# Designing a nanobody against a blue copper protein

The target, a blue (type 1) copper domain-containing protein from Pseudomonadota: MKTIKSLLLVLGLSPMLVWAAGSMEGHASPASASKSAAGQPGKPAKVSRTVNVTMSDTMRFAPDSIQVKRGETVRFVVRNVGKVEHEMVIGTAAELKEHAQMMRSMPDAKHPTPNQITLAPGKQGTLVWQFDGPGTVEFACLVPGHFEAGMVGKVAVK

The starting nanobody: QVQLVESGGGLVQPGGRLRLSCAASGFGFRPIVMQWYRQSPGTERELVAAINLETGDTDYGDSVKGRFTISRDNAKTTVYLEMNSLKPEDTATYYCSAGTRYRRYWGRGTQVTVSS

Computed backbone of the complex, before any changes:
């Protein structure tokens, strides 16, 4: 038996507590980024496989097409092999387009979110994501100009 | 007014070679990247090759590495795809793409058919 907190956490997941949690605006990223048609942040203990992704100055992810199973949690090991900054942002096509437009108008307003990793030249990092629904999820570099130049990849969730 | 015009497609036997060209015009500035994509009926468009027009850095799809070479002539704003050791699996419509900081442009495509 771990703790009484485990029982409180179960009660805290009630629909009414979810309504109350929506009033915490100090952390804008968890609510919108954690639950979308694109999936949600993955738990490291649930990772079923690791995918290596490179980002290059040819405005390309390698691979740029990935197939996953519905409900699968994937660890992306992401490397920037270019000489400029790149990032991997997971989302729906609509979310990424909207985010890209925001970055062009307010490039300094960006805050870290669980659905993305931003890497300086030569750096590596990890992004753990759970793919919930069937369909196509996208990933893109939203450094201004890179999304527009076509730096996009797809995840087919089957 | 922006145009990307592909040429050099055709019918070739397995093991043969072709050279595709993509001439770009109507740009007020050089694109960041130019690319070749291909698509067979019933499939999604896939990346074949990409080149950064400023640095000359190149990248290739896995199925064409070692057989295809992308190159550029910035004075003519043209990219080329040298295709060697062609296979029936390379049969597709080949599309040129240009990526700028504002948007991506596409050509109309050129057909490559590899058949005995």
């Amino acid at each position: 038996m771990k703790t009484i907190k485990s029982l409180l956490l179960v009660l805290g997941l009630s629909p009414m507590l979810v309504w109350a949690a929506g009033s915490m605006e100090g952390h804008a990223s968890p609510a919108s980024a954690s639950k979308s048609a694109a999936g949600q942040p993955g738990k490291p203990a649930k990772v079923s496989r690791t995918v290596n992704v490179t980002m290059s100055d040819t405005m390309r992810f390698a691979p740029d097409s990935i197939q996953v199973k519905r409900g699968e949690t994937v660890r992306f090991v992401v490397r920037n092999v270019g000489k400029v900054e790149h990032e991997m942002v997971i989302g729906t096509a609509a979310e990424l387009k909207e985010h890209a437009q925001m970055m062009r108008s307010m490039p300094d307003a960006k805050h870290p979110t669980p659905n993305q990793i931003t890497l300086a030249p030569g750096k590596q990092g990890t992004l753990v994501w759970q793919f919930d629904g069937p369909g196509t999820v996208e990933f893109a570099c939203l450094v201004p100009g890179h999304f527009e130049a076509g730096m996009v990849g797809k995840v087919a969730v089957k | 007014q922006v145009q990307l015009v592909e040429s050099g497609g055709g019918l070739v036997q397995p093991g043969g070679r072709l050279r595709l060209s993509c001439a770009a015009s109507g740009f007020g500035f050089r694109p960041i990247v130019m690319q070749w994509y291909r698509q067979s009926p019933g499939t999604e468009r896939e990346l074949v090759a990409a080149i950064n027009l400023e640095t000359g850095d190149t990248d290739y799809g896995d199925s064409v590495k070692g057989r295809f070479t992308i190159s550029r002539d910035n004075a003519k704003t043209t990219v080329y795809l040298e295709m060697n050791s062609l296979k029936p699996e390379d049969t597709a419509t080949y599309y040129c793409s240009a990526g700028t900081r504002y948007r991506r442009y596409w050509g109309r495509g050129t057909q490559v058919t590899v058949s005995s």

The site spans target S56–R60, K83, V84, R104, P144–H146 and E148–G150, mixing loops with strand and helix. Numbering is sequential along each chain, and residues belong to the nanobody unless marked as the target's. All structures and binding effects here are model predictions, and experiments might disagree. The working design, the best so far, is initially the starting nanobody.

## Design 1

In CDR2, N52 hydrogen-bonds to the backbone of target D57, while the nanobody's own D57 sits near that like charge. Can the N52→I, D57→I variant out-bind the working design?

No, it is predicted to fall far short. Both isoleucines pack on target D57, and I57 reaches target K83. However, N52's bond disappears, along with contacts from I32 to target M59, V33 to target T58 and T100 to target A149. These losses probably outweigh the new packing.

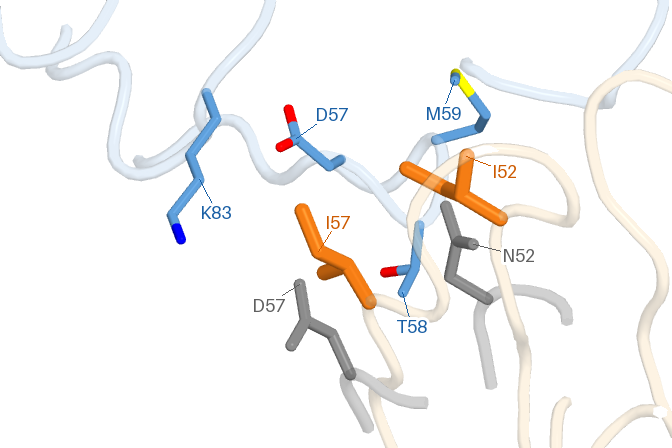
N52→I and D57→I beside target D57, T58, M59 and K83, with old side chains gray, new ones orange and target residues blue. These views use one predicted model apiece and draw its polar contacts as dashes; the description keeps to bonds found in a majority of the models.

## Design 2

In CDR3, G99 grazes target A149 and R103 grazes target E148. True or false: G99→W with R103→K would favor binding.

False; predicted binding is far worse, and no reliable pose emerges. Lysine keeps the charge, so crowding by tryptophan is the likelier cause.

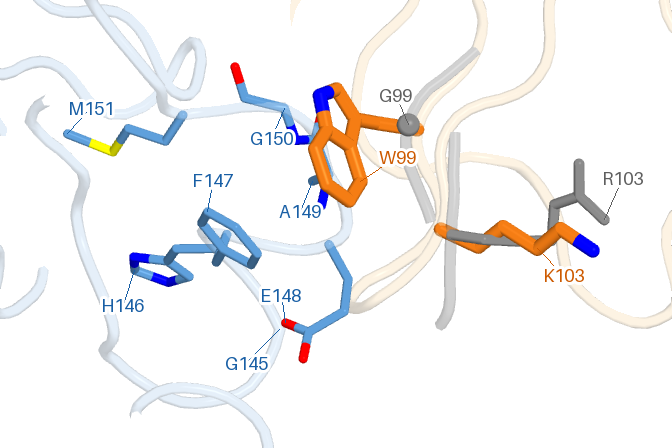
G99→W and R103→K overlaid on the earlier pose, near target G145–M151.

## Design 3

I32 in CDR1 rests on target M59, and Y102 in CDR3 brushes target E148. Would I32→P with Y102→L disrupt binding?

Yes, severely, according to the model, which cannot settle on a pose. Proline may distort CDR1, though either swap could be responsible.

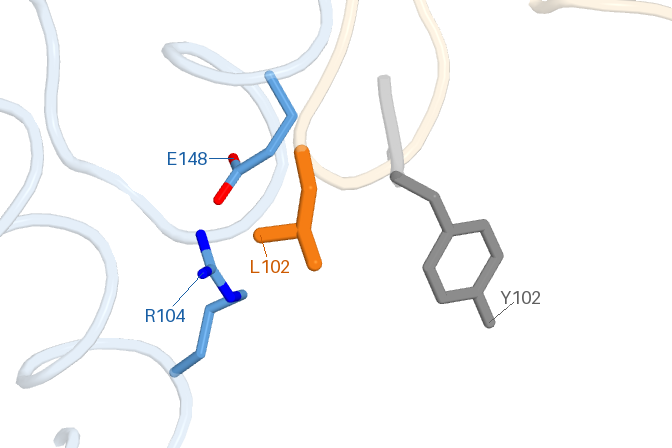
Y102→L overlaid on the earlier pose, near target R104 and E148.

## Design 4

D59 in CDR2 packs against target T58 and R60, forming a salt bridge with the latter. G99 skims target A149. Can D59→S with G99→V beat the working design?

No, it is predicted to trail badly, without a dependable pose. Serine gives up the salt bridge, and branched valine may fit poorly.

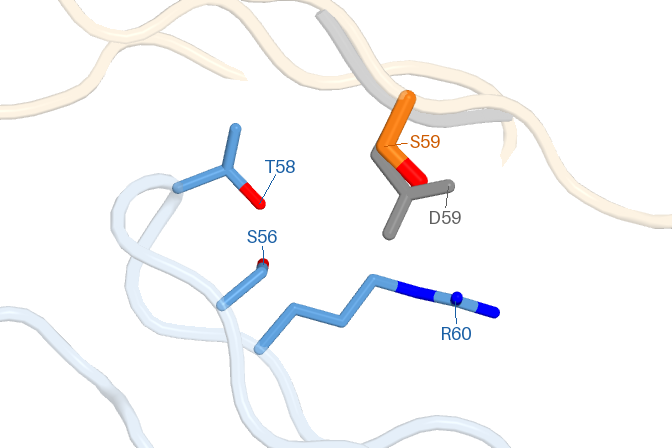
D59→S overlaid on the earlier pose, near target S56, T58 and R60.

## Design 5

N52 bonds to the backbone of target D57, and nanobody D57 lies near its charge. True or false: N52→A with D57→Y would favor binding.

False; predicted binding is about the same, so the working design stays. A52 packs on target D57, and Y57 on target S56, T58 and V81. Added packing and relieved repulsion may offset the lost hydrogen bond.

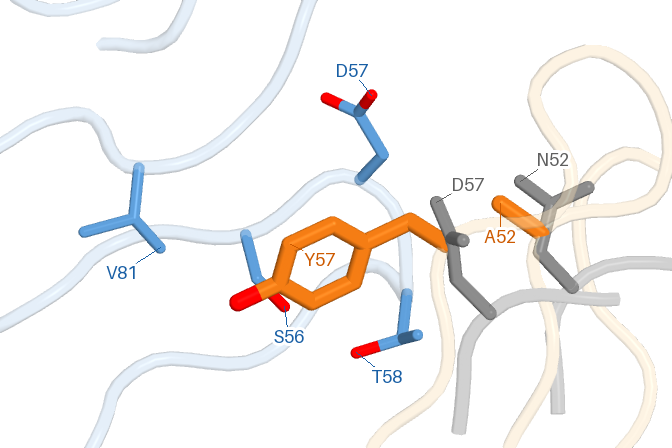
N52→A and D57→Y beside target S56, D57, T58 and V81.

## Design 6

I32 leans on target M59, while G99 lies at the edge of target A149. Would I32→E with G99→Y disrupt binding?

Yes, predicted binding suffers heavily, and the pose is uncertain. A charge beside methionine and a ring replacing glycine are both plausible liabilities.

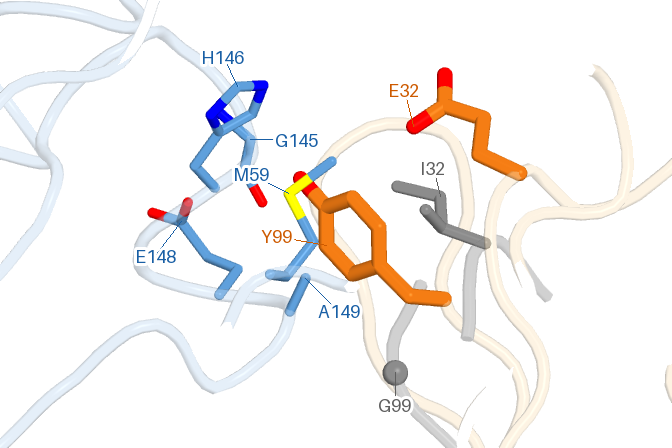
I32→E and G99→Y beside target M59, G145, H146, E148 and A149.

## Design 7

Nanobody D57 faces target D57, and R101 in CDR3 brushes target G145 and E148. Can D57→I with R101→E outdo the working design?

Yes, it is predicted to bind better and becomes the working design. E101 makes a backbone hydrogen bond with target R104, while I57 only grazes target T58. Removing the repulsion between aspartates may help, as may bringing an acid near the target's arginine.

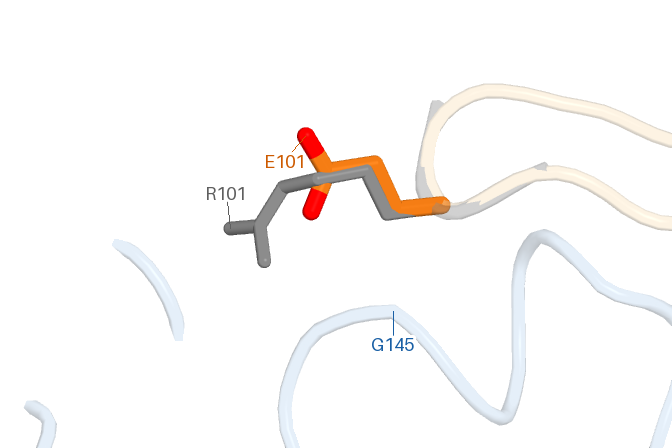
R101→E beside target G145.

## Design 8

G99 lightly touches target A149, as Y102 does target R104 and E148. True or false: G99→A with Y102→F would favor binding.

False; the model strongly disfavors it. A99 packs on target A149, whose backbone gains hydrogen bonds from Q35 and nanobody R104, and F102 remains peripheral. But I32 leaves target M59, and the backbone bonds from T100 to target A149 and E101 to target R104 vanish. The trade seems poor in this setting.

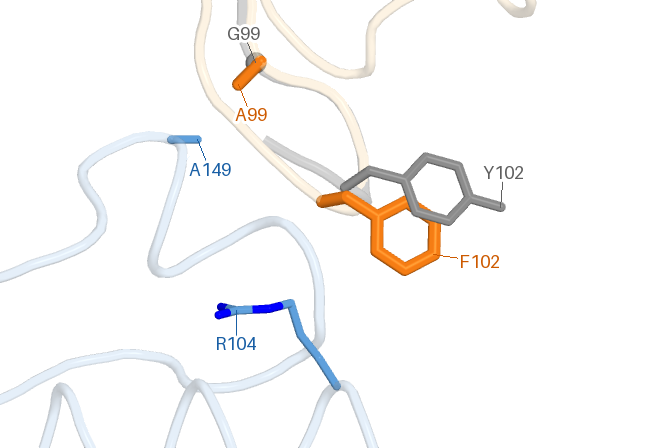
G99→A and Y102→F beside target R104 and A149, with the old binder overlaid on the new pose.

## Design 9

I57 grazes target T58, D59 packs on it, and G99 skims target A149. Would I57→M, D59→E and G99→R together disrupt binding?

Yes, predicted binding drops sharply, with no trustworthy pose. Arginine may be too large at 99, but the swaps cannot be separated.

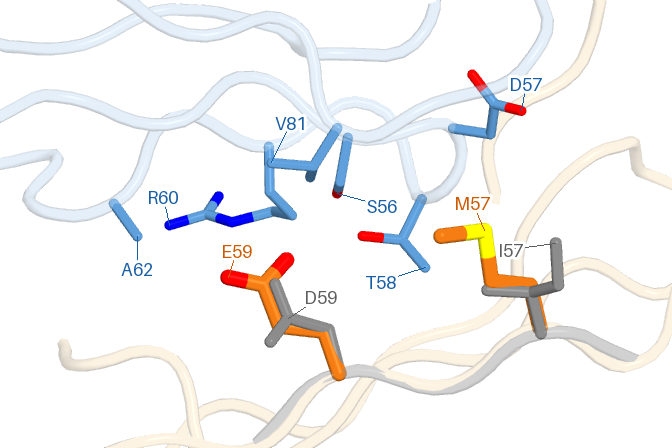
I57→M and D59→E overlaid on the earlier pose, near target S56–T58, R60, A62 and V81.

## Design 10

N52 bonds to the backbone of target D57. Y102 brushes target R104 and E148, and R103 brushes the latter. Can N52→I, Y102→F and R103→G together out-bind the working design?

Yes, by prediction, and this becomes the working design. The pose shifts: I52 packs on target M59 and V84, I32 moves from target M59 to P144 and G145, and V33 trades target T58 for A149. T100 loses its backbone bond, while F102 and G103 make only glancing contact.

Isoleucine at 52 now has nonpolar partners, unlike in design 1, which may explain the different outcome.

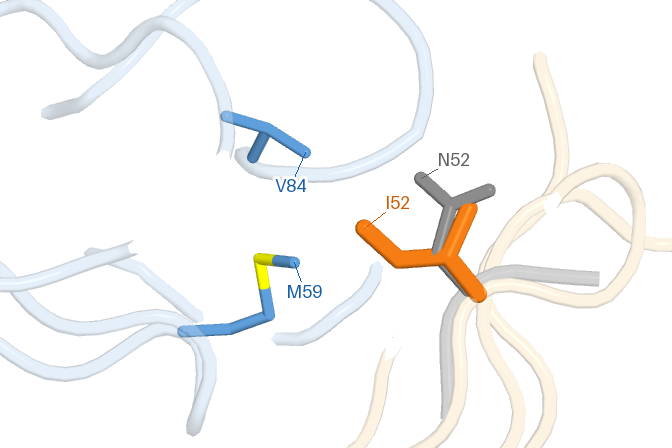
N52→I beside target M59 and V84, with the old binder overlaid on the new pose.

## Design 11

V33 in CDR1 packs on target M59 and A149. Nanobody R104 in CDR3 lies against target E148 and A149, bonding to the latter's backbone. True or false: V33→M with R104→Y would favor binding.

False; predicted binding is much poorer, and the pose is unresolved. Tyrosine probably cannot reproduce arginine's hydrogen bonding, and methionine may be too long.

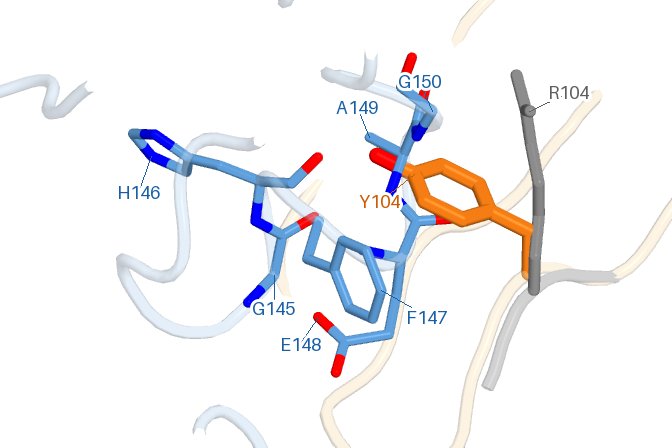
R104→Y overlaid on the earlier pose, near target G145–G150.

## Design 12

T100 in CDR3 grazes target G145 and E148, while nanobody R104 grips target E148 and A149. Would T100→H with R104→W disrupt binding?

Yes, the model predicts a large loss and finds no convincing pose. Losing arginine's flexible, hydrogen-bonding side chain is again a suspect.

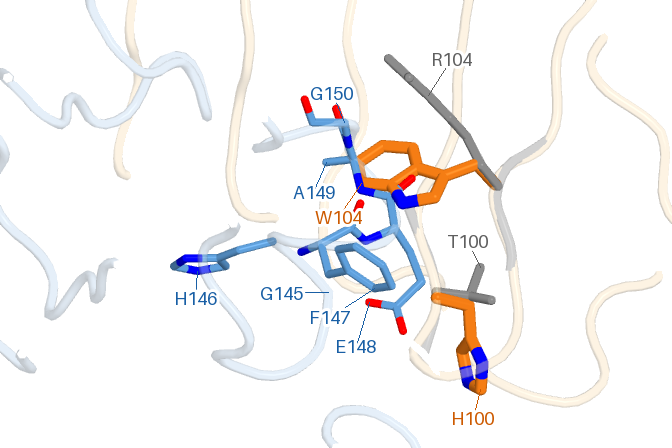
T100→H and R104→W overlaid on the earlier pose, near target G145–G150.

## Design 13

Q35 in CDR1 hydrogen-bonds to the backbones of target T58 and A149. A50 in CDR2 packs on target T58, and T100 brushes target G145 and E148. Can Q35→F, A50→T and T100→K together surpass the working design?

No, the variant is predicted to lag far behind, its pose in doubt. Phenylalanine lacks the amide that bridges the two target segments, a likely cost.

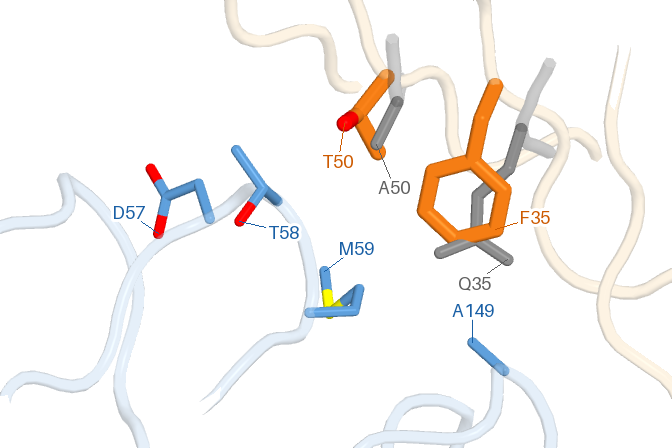
Q35→F and A50→T beside target D57–M59 and A149.

## Design 14

Q35 and nanobody R104 both bond to the backbone of target A149, and Q35 also to that of target T58. True or false: Q35→F with R104→S would favor binding.

False; predicted binding is far weaker, with no secure pose. Even a small residue accompanies a loss at 104, suggesting that missing bonds matter beyond bulk, although Q35→F alone could explain this result.

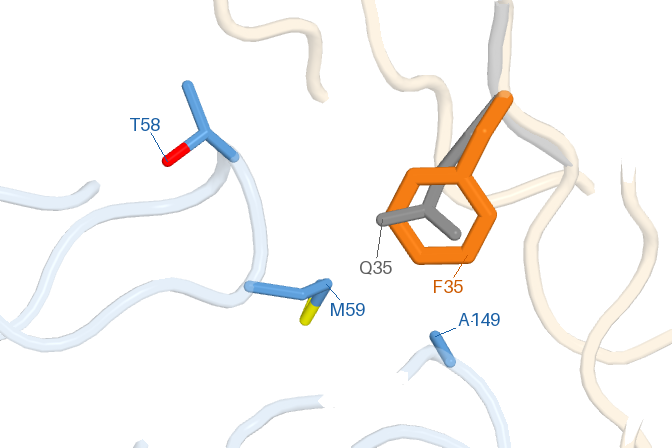
Q35→F overlaid on the earlier pose, near target T58, M59 and A149.

## Design 15

V33 packs on target M59 and A149, and G99 skims target G145, E148 and A149. Would V33→I with G99→A disrupt binding?

No, it enhances predicted binding and becomes the working design. I33 keeps valine's partners and adds target G145 and H146, while A99 packs on target E148 and A149. I32 lets go of target P144 and G145, and Q35 stops packing on target A149.

Each swap adds one carbon, probably filling small gaps. G99→A also appears in design 8, so its value may depend on the pose or on its neighbors.

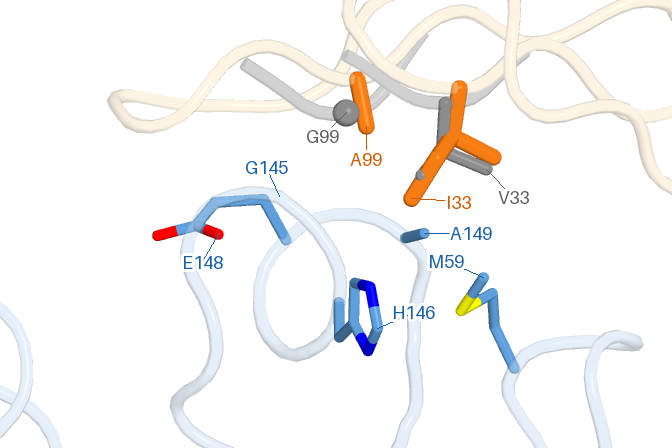
V33→I and G99→A beside target M59, G145, H146, E148 and A149.

## Design 16

I57 now packs on target D57 and K83, and G103 grazes target E148. Can I57→Q with G103→N out-bind the working design?

No, it is predicted to fall short. Q57 keeps the packing and adds a hydrogen bond to target D57, while N103 stays marginal. Nanobody R104 no longer sits near the like charge of target R60, but framework Y37 loses its hydrogen bond to that residue, which may outweigh the gains.

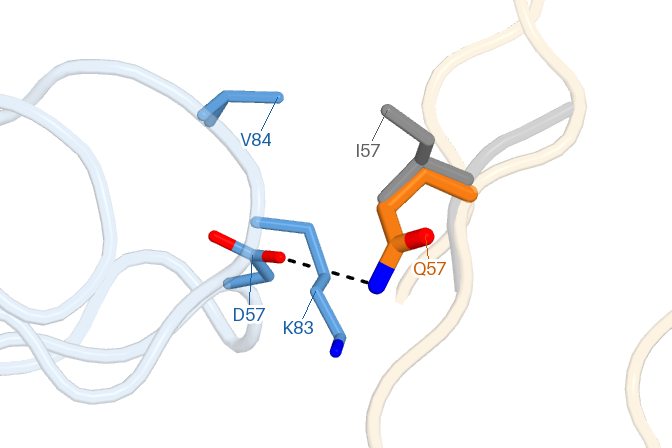
I57→Q beside target D57, K83 and V84.

## Design 17

I33 contacts target M59, G145, H146 and A149. A50 rests on target T58, and I57 on target D57 and K83. True or false: I33→R, A50→L and I57→L together would favor binding.

False; predicted binding is far worse, and no credible pose appears. Arginine would put a charge in a largely nonpolar patch, and leucine may crowd target T58.

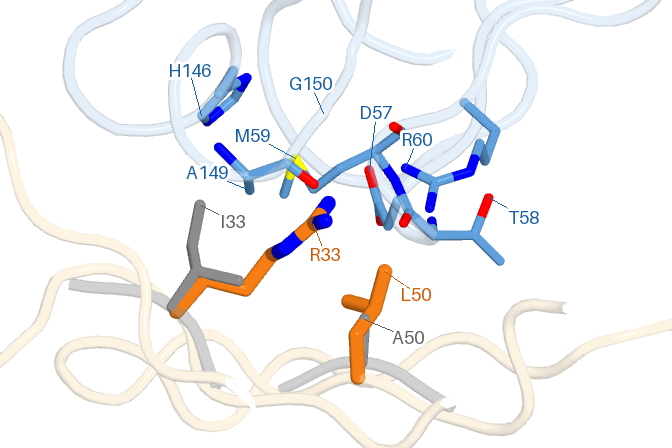
I33→R and A50→L overlaid on the earlier pose, near target D57–R60, H146, A149 and G150.

## What the target wants

Design 15 is the best overall, with a confidently modelled interface and far better predicted binding than the start. It carries V33→I, N52→I, D57→I, G99→A, R101→E, Y102→F and R103→G.

Its sequence: QVQLVESGGGLVQPGGRLRLSCAASGFGFRPIIMQWYRQSPGTERELVAAIILETGITDYGDSVKGRFTISRDNAKTTVYLEMNSLKPEDTATYYCSAATEFGRYWGRGTQVTVSS

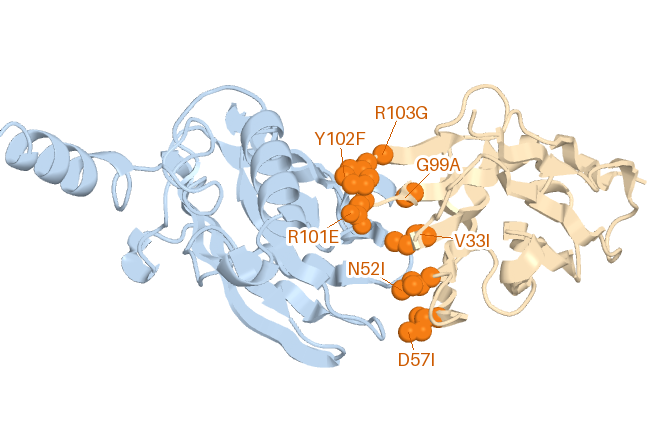
The final complex, with the target pale blue, the nanobody pale orange and changed side chains as orange spheres.

Because the swaps come in groups, individual contributions remain inferences. The predictions favor moderate-sized nonpolar side chains around target M59, with I33 reaching target H146 and A149 and I52 reaching target V84. Small A50 and A99 fit against target T58 and A149 respectively, and uncharged I57 lies along target D57 and K83.

They also favor keeping hydrogen bonds to the target's backbone: Q35 to T58 and A149, Y37 to A149, nanobody R104 to E148 and A149, and D59 to D57. At the edges, Y37 and L47 hold target R60, while E101 and F102 meet target R104.

The predictions argue against anything larger than alanine at 50 or 99, long side chains at 33, and replacing Q35, D59 or nanobody R104.